# Fitting a two-helix minibinder to a phasin domain

A lone histidine stood among the largely nonpolar side chains of the binding site in this example, its ring able both to pack against a neighbour and to form a hydrogen bond. The target was a bacterial phasin domain-containing protein, and the binder was a 91-residue miniprotein with two helices. Every structure, and every verdict on whether a change helped, hurt or preserved binding, came from computation rather than experiment.

Target sequence: MYNVMDSMKDQMKPLADLTAVGTQAFEKLLKKHVDLAGDCFESGLAQARQYSSPTDLPALMGAQGAFMADMGKKMFDLAKFDMEVIAEANQALAGMLESSMKSMTTMPAWMSTKSA

Starting binder sequence: ERRRRRREERESRRGERKDRVDSLVRRQREAASAARSALRAEAEEAKKKKGGGPEDVLRALLVVIVLTILVFATVYLANFEVFLELVRLFL

Computed backbone of the complex, before any changes:
Amino acid sequence: MYNVMDSMKDQMKPLADLTAVGTQAFEKLLKKHVDLAGDCFESGLAQARQYSSPTDLPALMGAQGAFMADMGKKMFDLAKFDMEVIAEANQALAGMLESSMKSMTTMPAWMSTKSA
Amino acid sequence: ERRRRRREERESRRGERKDRVDSLVRRQREAASAARSALRAEAEEAKKKKGGGPEDVLRALLVVIVLTILVFATVYLANFEVFLELVRLFL
């Protein structure tokens, strides 16, 4: 008779490892998103202060263009960072699967030779 | 002589318009600060639910992304409003 609690514990280990990988990725993304949100607000405030003392129309248009380029760069850098974090998490999962498969492949040899 | 006084009045009214624009930006800054606090509160609640399954982590991830998009949209719209006001001032 097997114990249902022991079966649940065996199933929970792979879920715990998956959750740990996801939690690590989430923490990286959260820090980046919070930091970027702060940078975005500060850039917007700095732009608004610059607009309080306009010098001429070409300078105004140039400042607006530079601001839009900066915001676009921030969004692109965030998307790139997010993709890198997700790729890193996928590599960790692939490594866990490879280790499990190698352990299963070598176990039969271990059972034959260690039986003294 | 009286033309000089009218020009000085116009400059004073331009100063009042600047103060109104700065007040609107400040209100948006305060709203943005409240949104940042809400983001941090969501992050701390997600940390406490660490023992939850992968679905809880994915949901928290989605919420953070949506809130970040809202932050970008808010800053962009506020900048566009100020830009339009300045263009009207030159015209």
């Amino acid at each position: 008779m097997y114990n249902v609690m022991d079966s649940m514990k065996d199933q929970m280990k792979p879920l715990a490892d998956l959750t740990a990988v996801g939690t690590q990725a989430f923490e990286k993304l959260l820090k980046k998103h919070v930091d970027l949100a702060g940078d975005c607000f500060e850039s917007g405030l700095a732009q608004a202060r610059q607009y309080s003392s306009p010098t001429d129309l070409p300078a105004l248009m140039g400042a607006q263009g530079a601001f839009m380029a900066d915001m676009g760069k921030k969004m692109f850098d965030l998307a790139k960072f997010d993709m890198e974090v997700i790729a890193e998490a996928n590599q960790a999962l692939a490594g866990m699967l490879e280790s499990s498969m190698k352990s299963m492949t070598t176990m039969p040899a271990w059972m034959s030779t260690k039986s003294a | 002589e009286r033309r000089r006084r009218r020009r000085e009045e116009r400059e004073s009214r331009r100063g009042e318009r600047k103060d109104r624009v700065d007040s609107l930006v400040r209100r948006q800054r305060e709203a943005a600060s409240a949104a940042r606090s809400a983001l941090r509160a969501e992050a701390e609640e997600a940390k406490k639910k660490k023992g939850g399954g992968p679905e809880d982590v994915l949901r928290a991830l989605l919420v953070v992304i949506v809130l970040t998009i809202l932050v970008f949209a808010t800053v962009y719209l506020a900048n566009f409003e100020v830009f339009l006001e300045l263009v009207r001032l030159f015209l």

In the starting model, the binder's second helix made most of the contacts. It ran from target F26, past the histidine, H33, and on to target Y51 and L60, while the first helix touched target F26, L30 and F41. Each variant was built from the best design so far, called the reference, and compared with it. Substitutions always refer to the binder.

## The edges of the interface

The first substitution, D22E, lengthened an acidic side chain in the first helix that had no steady contact with the target. In summary, it was predicted to be a neutral change. The glutamate found no lasting partner either, although binder A35 gained a contact with target F41. Keeping the same charge outside the packed interface probably changed little, and the reference stayed.

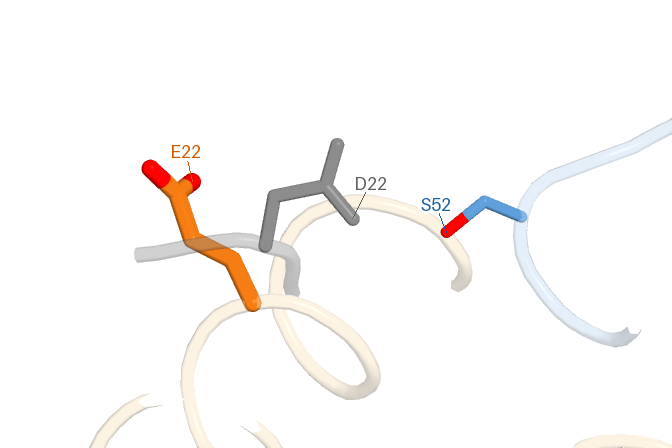
D22E is shown near target S52, with the old side chain gray, the new one orange and target residues blue. The close-ups each come from a single predicted structure, whose polar contacts are dashed; only those that persist from model to model count as bonds in the text.

R36Y replaced a first-helix arginine that only grazed target G38. This variant's affinity was estimated to be far higher than that of the reference. The tyrosine packed against target A37 and G38. Binder S33 also gained contact with target F41, and binder V57 took over from V64 against target F26. Alanine and glycine leave a shallow, exposed patch on a helix, which a flat ring probably covered better than a flexible, charged chain. The variant became the reference.

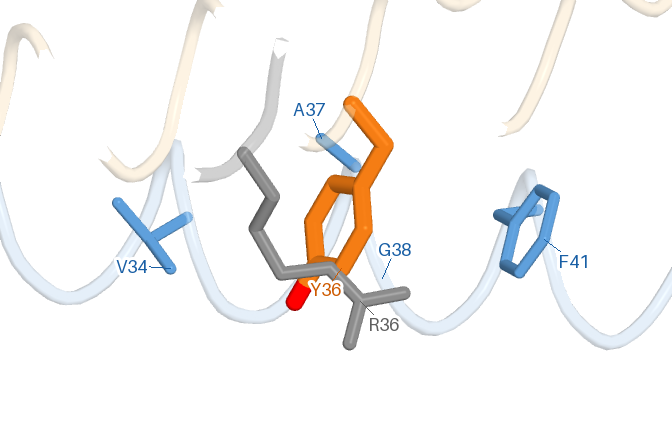
R36Y is shown with target V34, A37, G38 and F41.

F90Y added a hydroxyl to a ring near the binder's C terminus that lay against target P54, D56 and L60. Predicted binding held steady. The tyrosine hydrogen-bonded to the backbone of target T55 and packed on T55, D56, L57 and L60, but left P54. The new bond may only have repaid the cost of taking a hydroxyl out of water. F90 was retained.

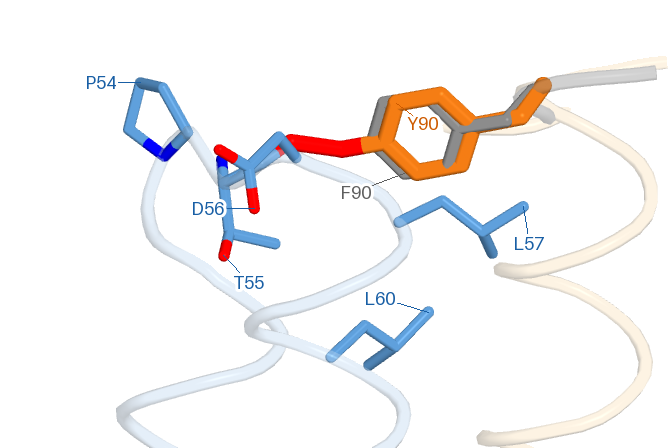
F90Y is shown with target P54, T55, D56, L57 and L60.

A60N put an amide in the second helix, where a methyl group had rested on target F26. There was reason to expect much weaker binding. The asparagine made no steady contact, and the binder shifted on the target. A larger, polar side chain was probably a poor fit beside the aromatic ring, so the alanine stayed.

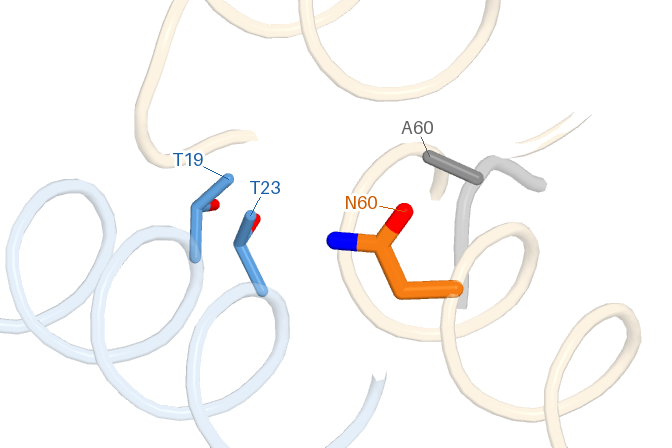
A60N is shown with target T19 and T23.

## The middle of the binding face

Y36L/L39Q/T68V/F83Y altered both helices. Binder Y36 had covered target A37 and G38, L39 had touched target V34, T68 had hydrogen-bonded to target H33, and F83 had packed on target L60, M61 and Q64. When these substitutions entered the reference, predicted binding was greatly weakened, and no reliable pose emerged. Removing the Y36 ring and the threonine hydroxyl were both plausible causes, but their effects could not be separated. The set was discarded.

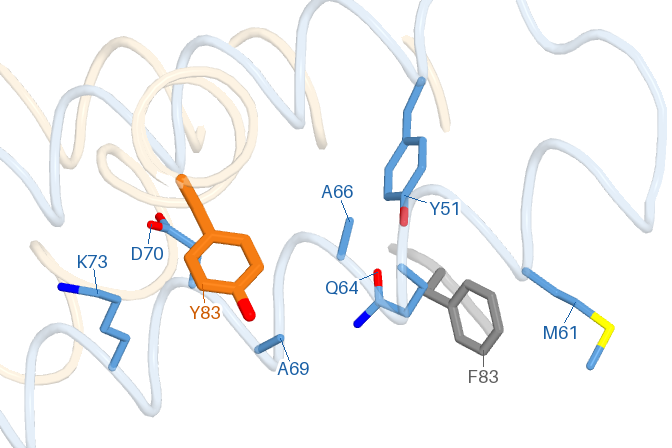
F83Y is shown with target residues including Y51, M61 and Q64.

T68S/V71D/F83S/L86I was confined to the second helix. Besides T68 and F83, it changed V71, which lay on target A37, and L86, which lay on target Y51 and L60. The computed result was a large setback, with the binder's placement left uncertain. Serine could in principle still bond to the histidine, but the variant also put a charge at a nonpolar contact and removed a large ring. Either might have been costly, and nothing was kept.

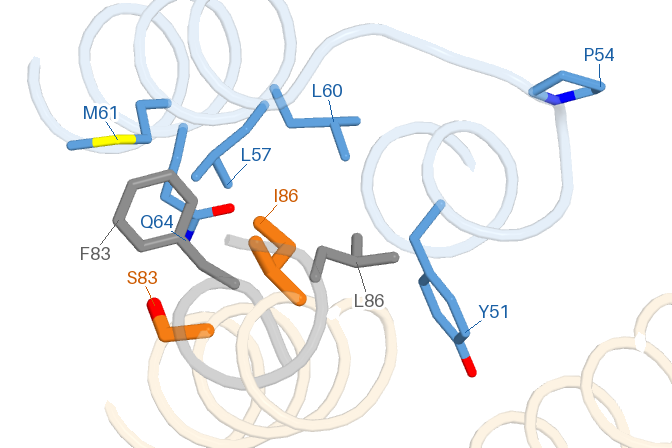
F83S and L86I are shown with target Y51, P54, L57, L60, M61 and Q64.

L39G/A43F/F72T/V75M redistributed side-chain bulk. Binder L39 and A43 had touched target V34 and L30, respectively. Binder F72 and V75 had both packed on target C40 and M71, with F72 also reaching K74 and M75. Affinity was estimated to be far below that of the reference, which remained in place. Without a dependable pose the cause was open, although a phenylalanine in an alanine's space could have crowded the interface, and glycine could have loosened the first helix.

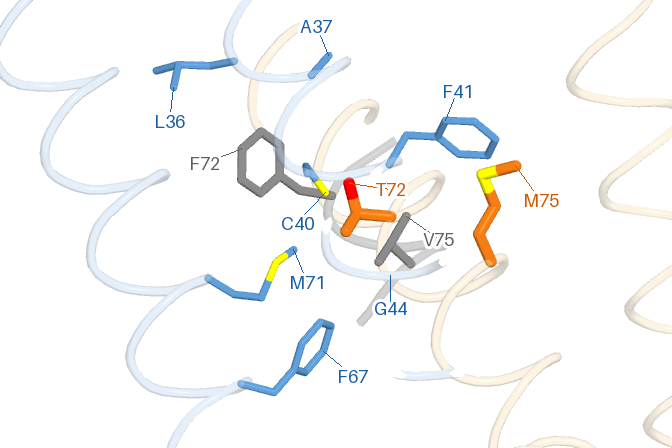
F72T and V75M are shown with target residues including C40, F41, F67 and M71.

In L39K/V57L/Y76F/F80V, the original binder residues had met target V34, F26, M68 and, marginally, Q64, in that order. Modelled binding dropped sharply, and the variant was set aside. No convincing complex was obtained, so contacts could not explain the loss. Three of the substitutions looked conservative, but even these changed shape or hydrogen bonding, while the lysine brought charge next to a valine.

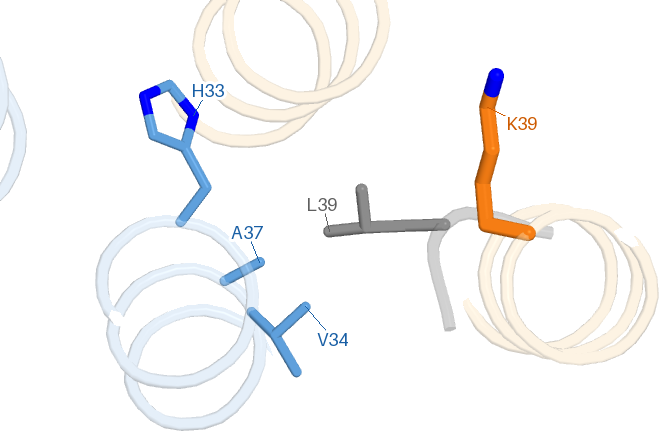
L39K is shown with target H33, V34 and A37.

## The F26 patch and the distant loop

A46F/F90R changed opposite ends of the interface. Binder A46 had packed on target F26 and L30, and F90 on target P54, D56 and L60. There was reason to expect weaker binding. The new F46 touched target T23 and F26, and binder V64 regained F26. However, binder K50 lost its contact with target T23 and its salt bridge to target E27. R90 bonded to the backbone of target T55 and touched L57, giving up the former ring's contacts. Either crowding near K50 or poorer packing at the loop could have been responsible, and neither substitution was kept.

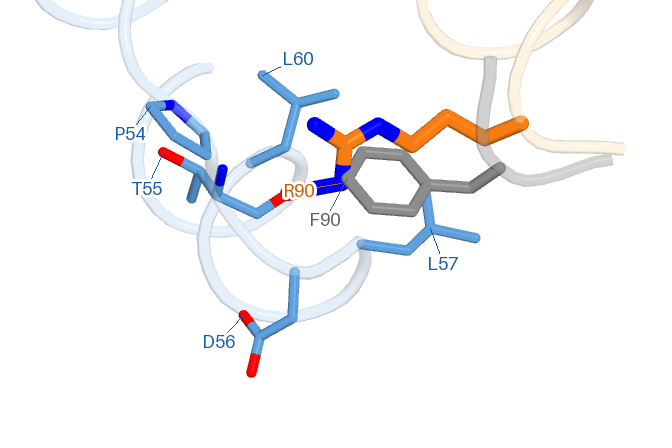
F90R is shown with target P54, T55, D56, L57 and L60.

L61R replaced a second-helix leucine that packed against target F26 and L29. When it was introduced, predicted binding was severely weakened, and the model no longer placed the binder with confidence. Here a single substitution carried the whole effect. The likely reason was that a charged group had been forced against a nonpolar patch with nothing to compensate it. L61 stayed.

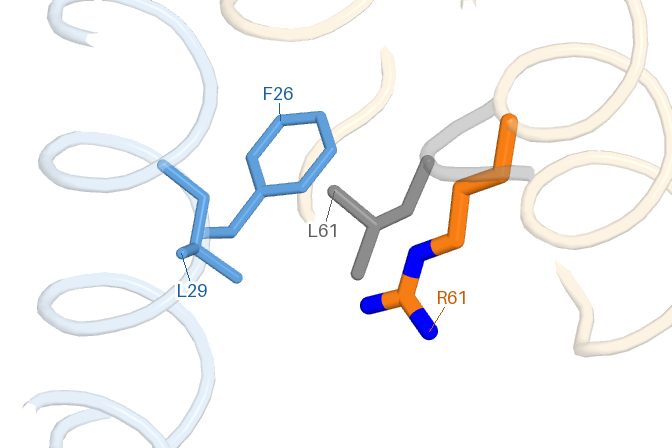
L61R is shown with target F26 and L29.

## The surroundings of target H33 and Q64

L39Q/E42Y/E81L/V82L changed two contacting residues, L39 on target V34 and V82 on target Y51, along with two glutamates that had no steady partner. The overall prediction was a neutral change. Q39 kept the V34 contact and bonded to the backbone of target H33, L82 added target A48, and Y42 and L81 remained unengaged. Elsewhere, binder Y36 gained target F41 while binder K50 lost target T23. The reference was unchanged, but the tolerance of glutamine here suggested that L39Q alone had not caused the earlier loss with Y36L/L39Q/T68V/F83Y.

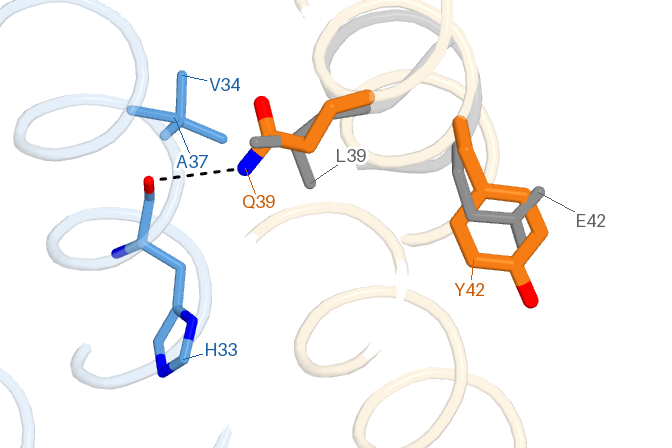
L39Q and E42Y are shown with target H33, V34 and A37.

Y76W/N79D/F80M/F83Y reworked one stretch of the second helix. Binder Y76 had packed on target M68, and N79 had bonded to target Q64 while touching F67. Binder F80 had brushed Q64, and F83 had lain on target L60, M61 and Q64. Estimated affinity was far lower than that of the reference, with no trustworthy pose, and the set was dropped. Aspartate cannot donate a side-chain hydrogen bond as asparagine can, and the enlarged rings may not have fitted. F83Y had now appeared in two unfavorable variants, but never alone.

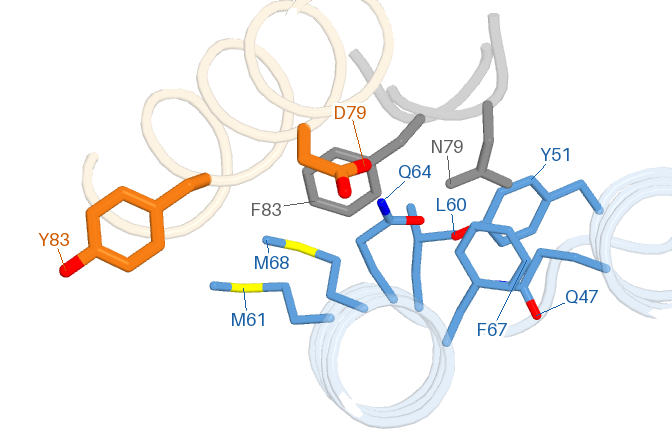
N79D and F83Y are shown with target residues including Q47, Y51, Q64 and F67.

I65M exchanged a branched side chain resting on target H33 for a flexible one. Binding held steady in the model. Methionine packed on the same histidine, suggesting that this contact needed nonpolar surface more than an exact shape. The reference kept I65.

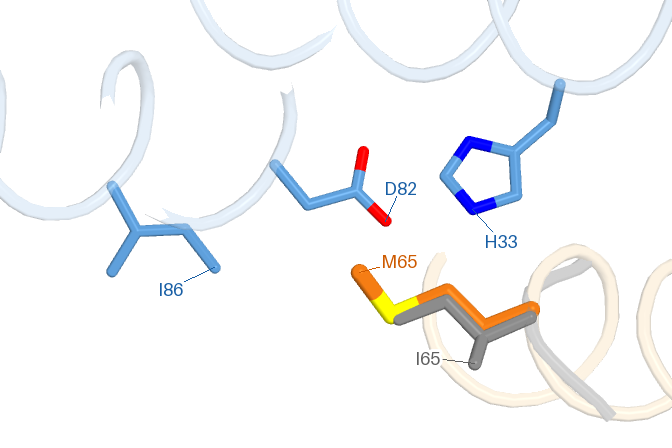
I65M is shown with target H33, D82 and I86.

## The first helix and the C-terminal contacts

V25I/K50L changed two well-separated positions in the first helix. Binder V25 had barely reached target A48, whereas K50 had packed on target T23, F26 and E27 and formed a salt bridge with E27. There was reason to expect stronger binding. I25 lightly touched target A48 and S52, and L50 kept the lysine's packing partners without the salt bridge. Leucine may have covered the area around F26 better, and exposed salt bridges often contribute little, but neither substitution was tested alone. Both passed into the new reference.

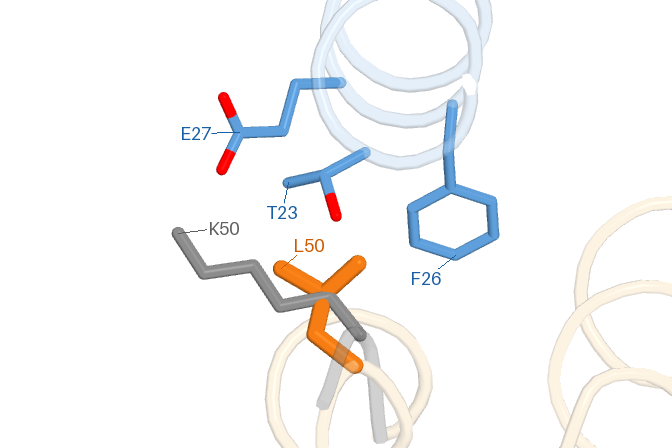
K50L is shown with target T23, F26 and E27.

K47R preserved the charge of a side chain that had only skimmed target L30. With this substitution, predicted binding was essentially unchanged. Arginine packed more fully on L30, but binder L39 lost target V34 and binder A46 lost target F26. The gain and losses may have cancelled, and K47 was retained.

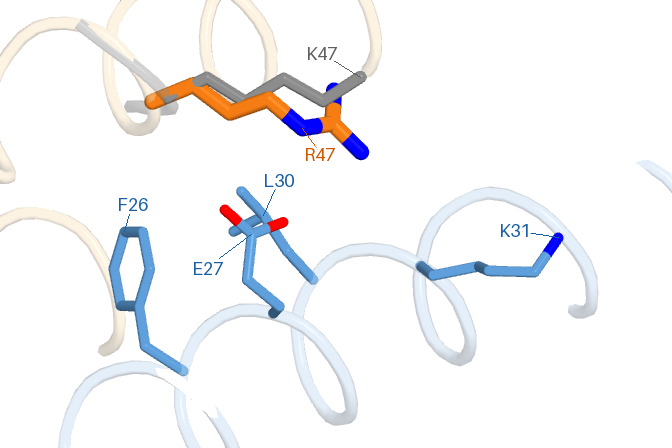
K47R is shown with target F26, E27, L30 and K31.

G15A/A32G/F72A/L86A mostly made side chains smaller. Binder G15 had no steady contact, and A32 had packed on target F41. Binder F72 had spanned target L36, C40, M71, K74 and M75, and L86 had lain on target Y51 and L60. In summary, the variant was a predicted improvement, and it became the reference.

A15 remained free of the target, G32 barely met F41, A72 kept only M75, and A86 kept both partners. Binder V75 lost target C40, but binder K18 and D22 gained hydrogen bonds to target S52, and binder V21 reached target Y51. Less bulk may have let the helices settle differently, and alanine at 15 may have steadied the first helix. No single substitution could be credited, although the F72 ring was evidently dispensable in this combination.

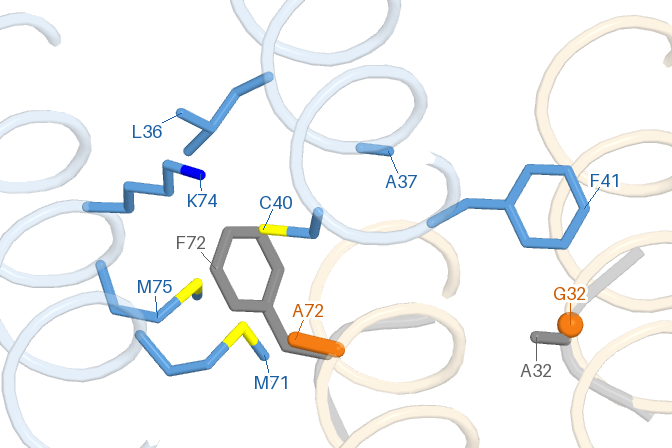
F72A and A32G are shown with target L36, A37, C40, F41, M71, K74 and M75.

K47R/I69L/V87A/F90L revisited K47, by then packed on target L30. Binder I69 had grazed target M75, V87 had packed on target L57 and L60, and F90 had covered target P54 through L57 as well as L60. Affinity was estimated to be close to that of the reference. R47 formed a salt bridge with target E27, L69 remained marginal, A87 loosened its contacts, and L90 kept all the ring's partners except T55. Binder V21 and R40 lost target Y51 and V34, respectively, and binder N79 lost a bond to target Q47. These changes apparently balanced, and none was carried forward.

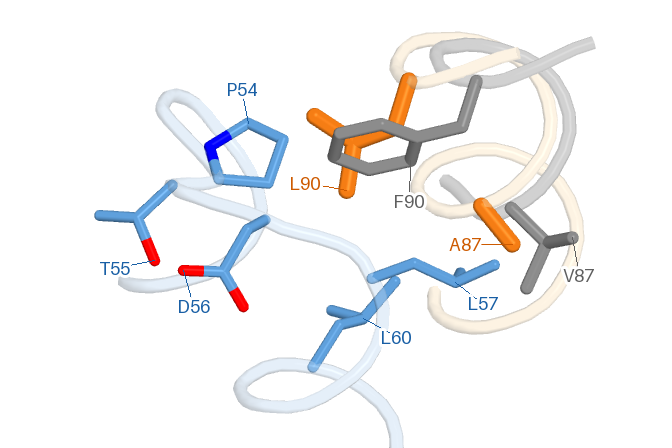
F90L and V87A are shown with target P54, T55, D56, L57 and L60.

F80P/F90L replaced two rings in the second helix, one barely in contact with target Q64 and the other spread over the target's P54 loop and L60. Modelled binding fell steeply, no secure pose was found, and the reference stood. Because F90L had been tolerated in the preceding variant, proline was the likelier cause. It lacks the backbone NH that a helix needs and could have distorted the segment carrying binder N79 and F83.

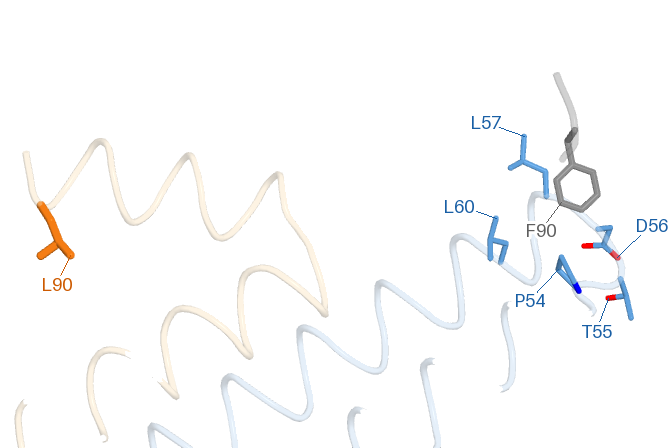
F90L is shown with target P54, T55, D56, L57 and L60.

## The complete interface

The best design carried G15A/V25I/A32G/R36Y/K50L/F72A/L86A. It was predicted to bind far better than the starting design, and its interface was modelled with confidence.

Final binder sequence: ERRRRRREERESRRAERKDRVDSLIRRQREAGSAAYSALRAEAEEAKKKLGGGPEDVLRALLVVIVLTILVAATVYLANFEVFLEAVRLFL

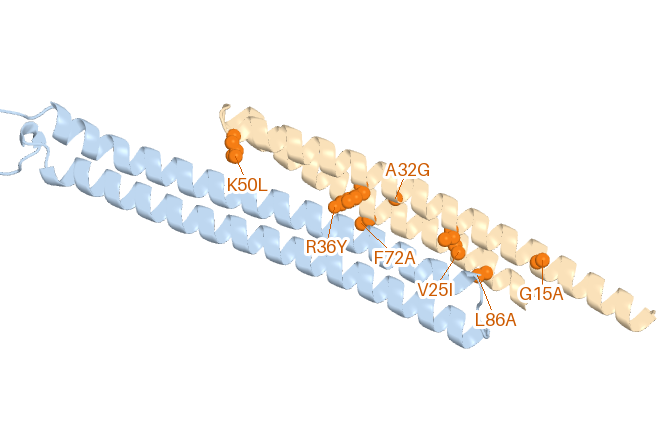
The whole final complex is shown with the target pale blue, the binder pale orange and side chains that differ from the start as orange spheres.

The predictions favored a mainly nonpolar binding face with carefully sized side chains. The clearest evidence came from single substitutions, which supported tyrosine at binder 36 over target A37 and G38, leucine at 61 against target F26 and L29, and a small alanine at 60. Leucine at 50, isoleucine at 25 and alanines at 72 and 86 were favored only within combinations.

The best model also retained binder T68 bonded to target H33, N79 bonded to target Q47 and Q64, and F83 packed among target Y51, L60, M61 and Q64. Every variant that altered these positions fared much worse in prediction, though always with other substitutions present. Binder positions 47, 65 and 90 were more permissive, accepting either long basic residue, isoleucine or methionine, and a large aromatic or leucine, respectively.

The predictions argued against charged or polar replacements beside target F26 and, less directly, against proline within the second helix. They also gave no reason to pursue added hydrogen bonds or salt bridges for their own sake, since several appeared without any computed gain in binding.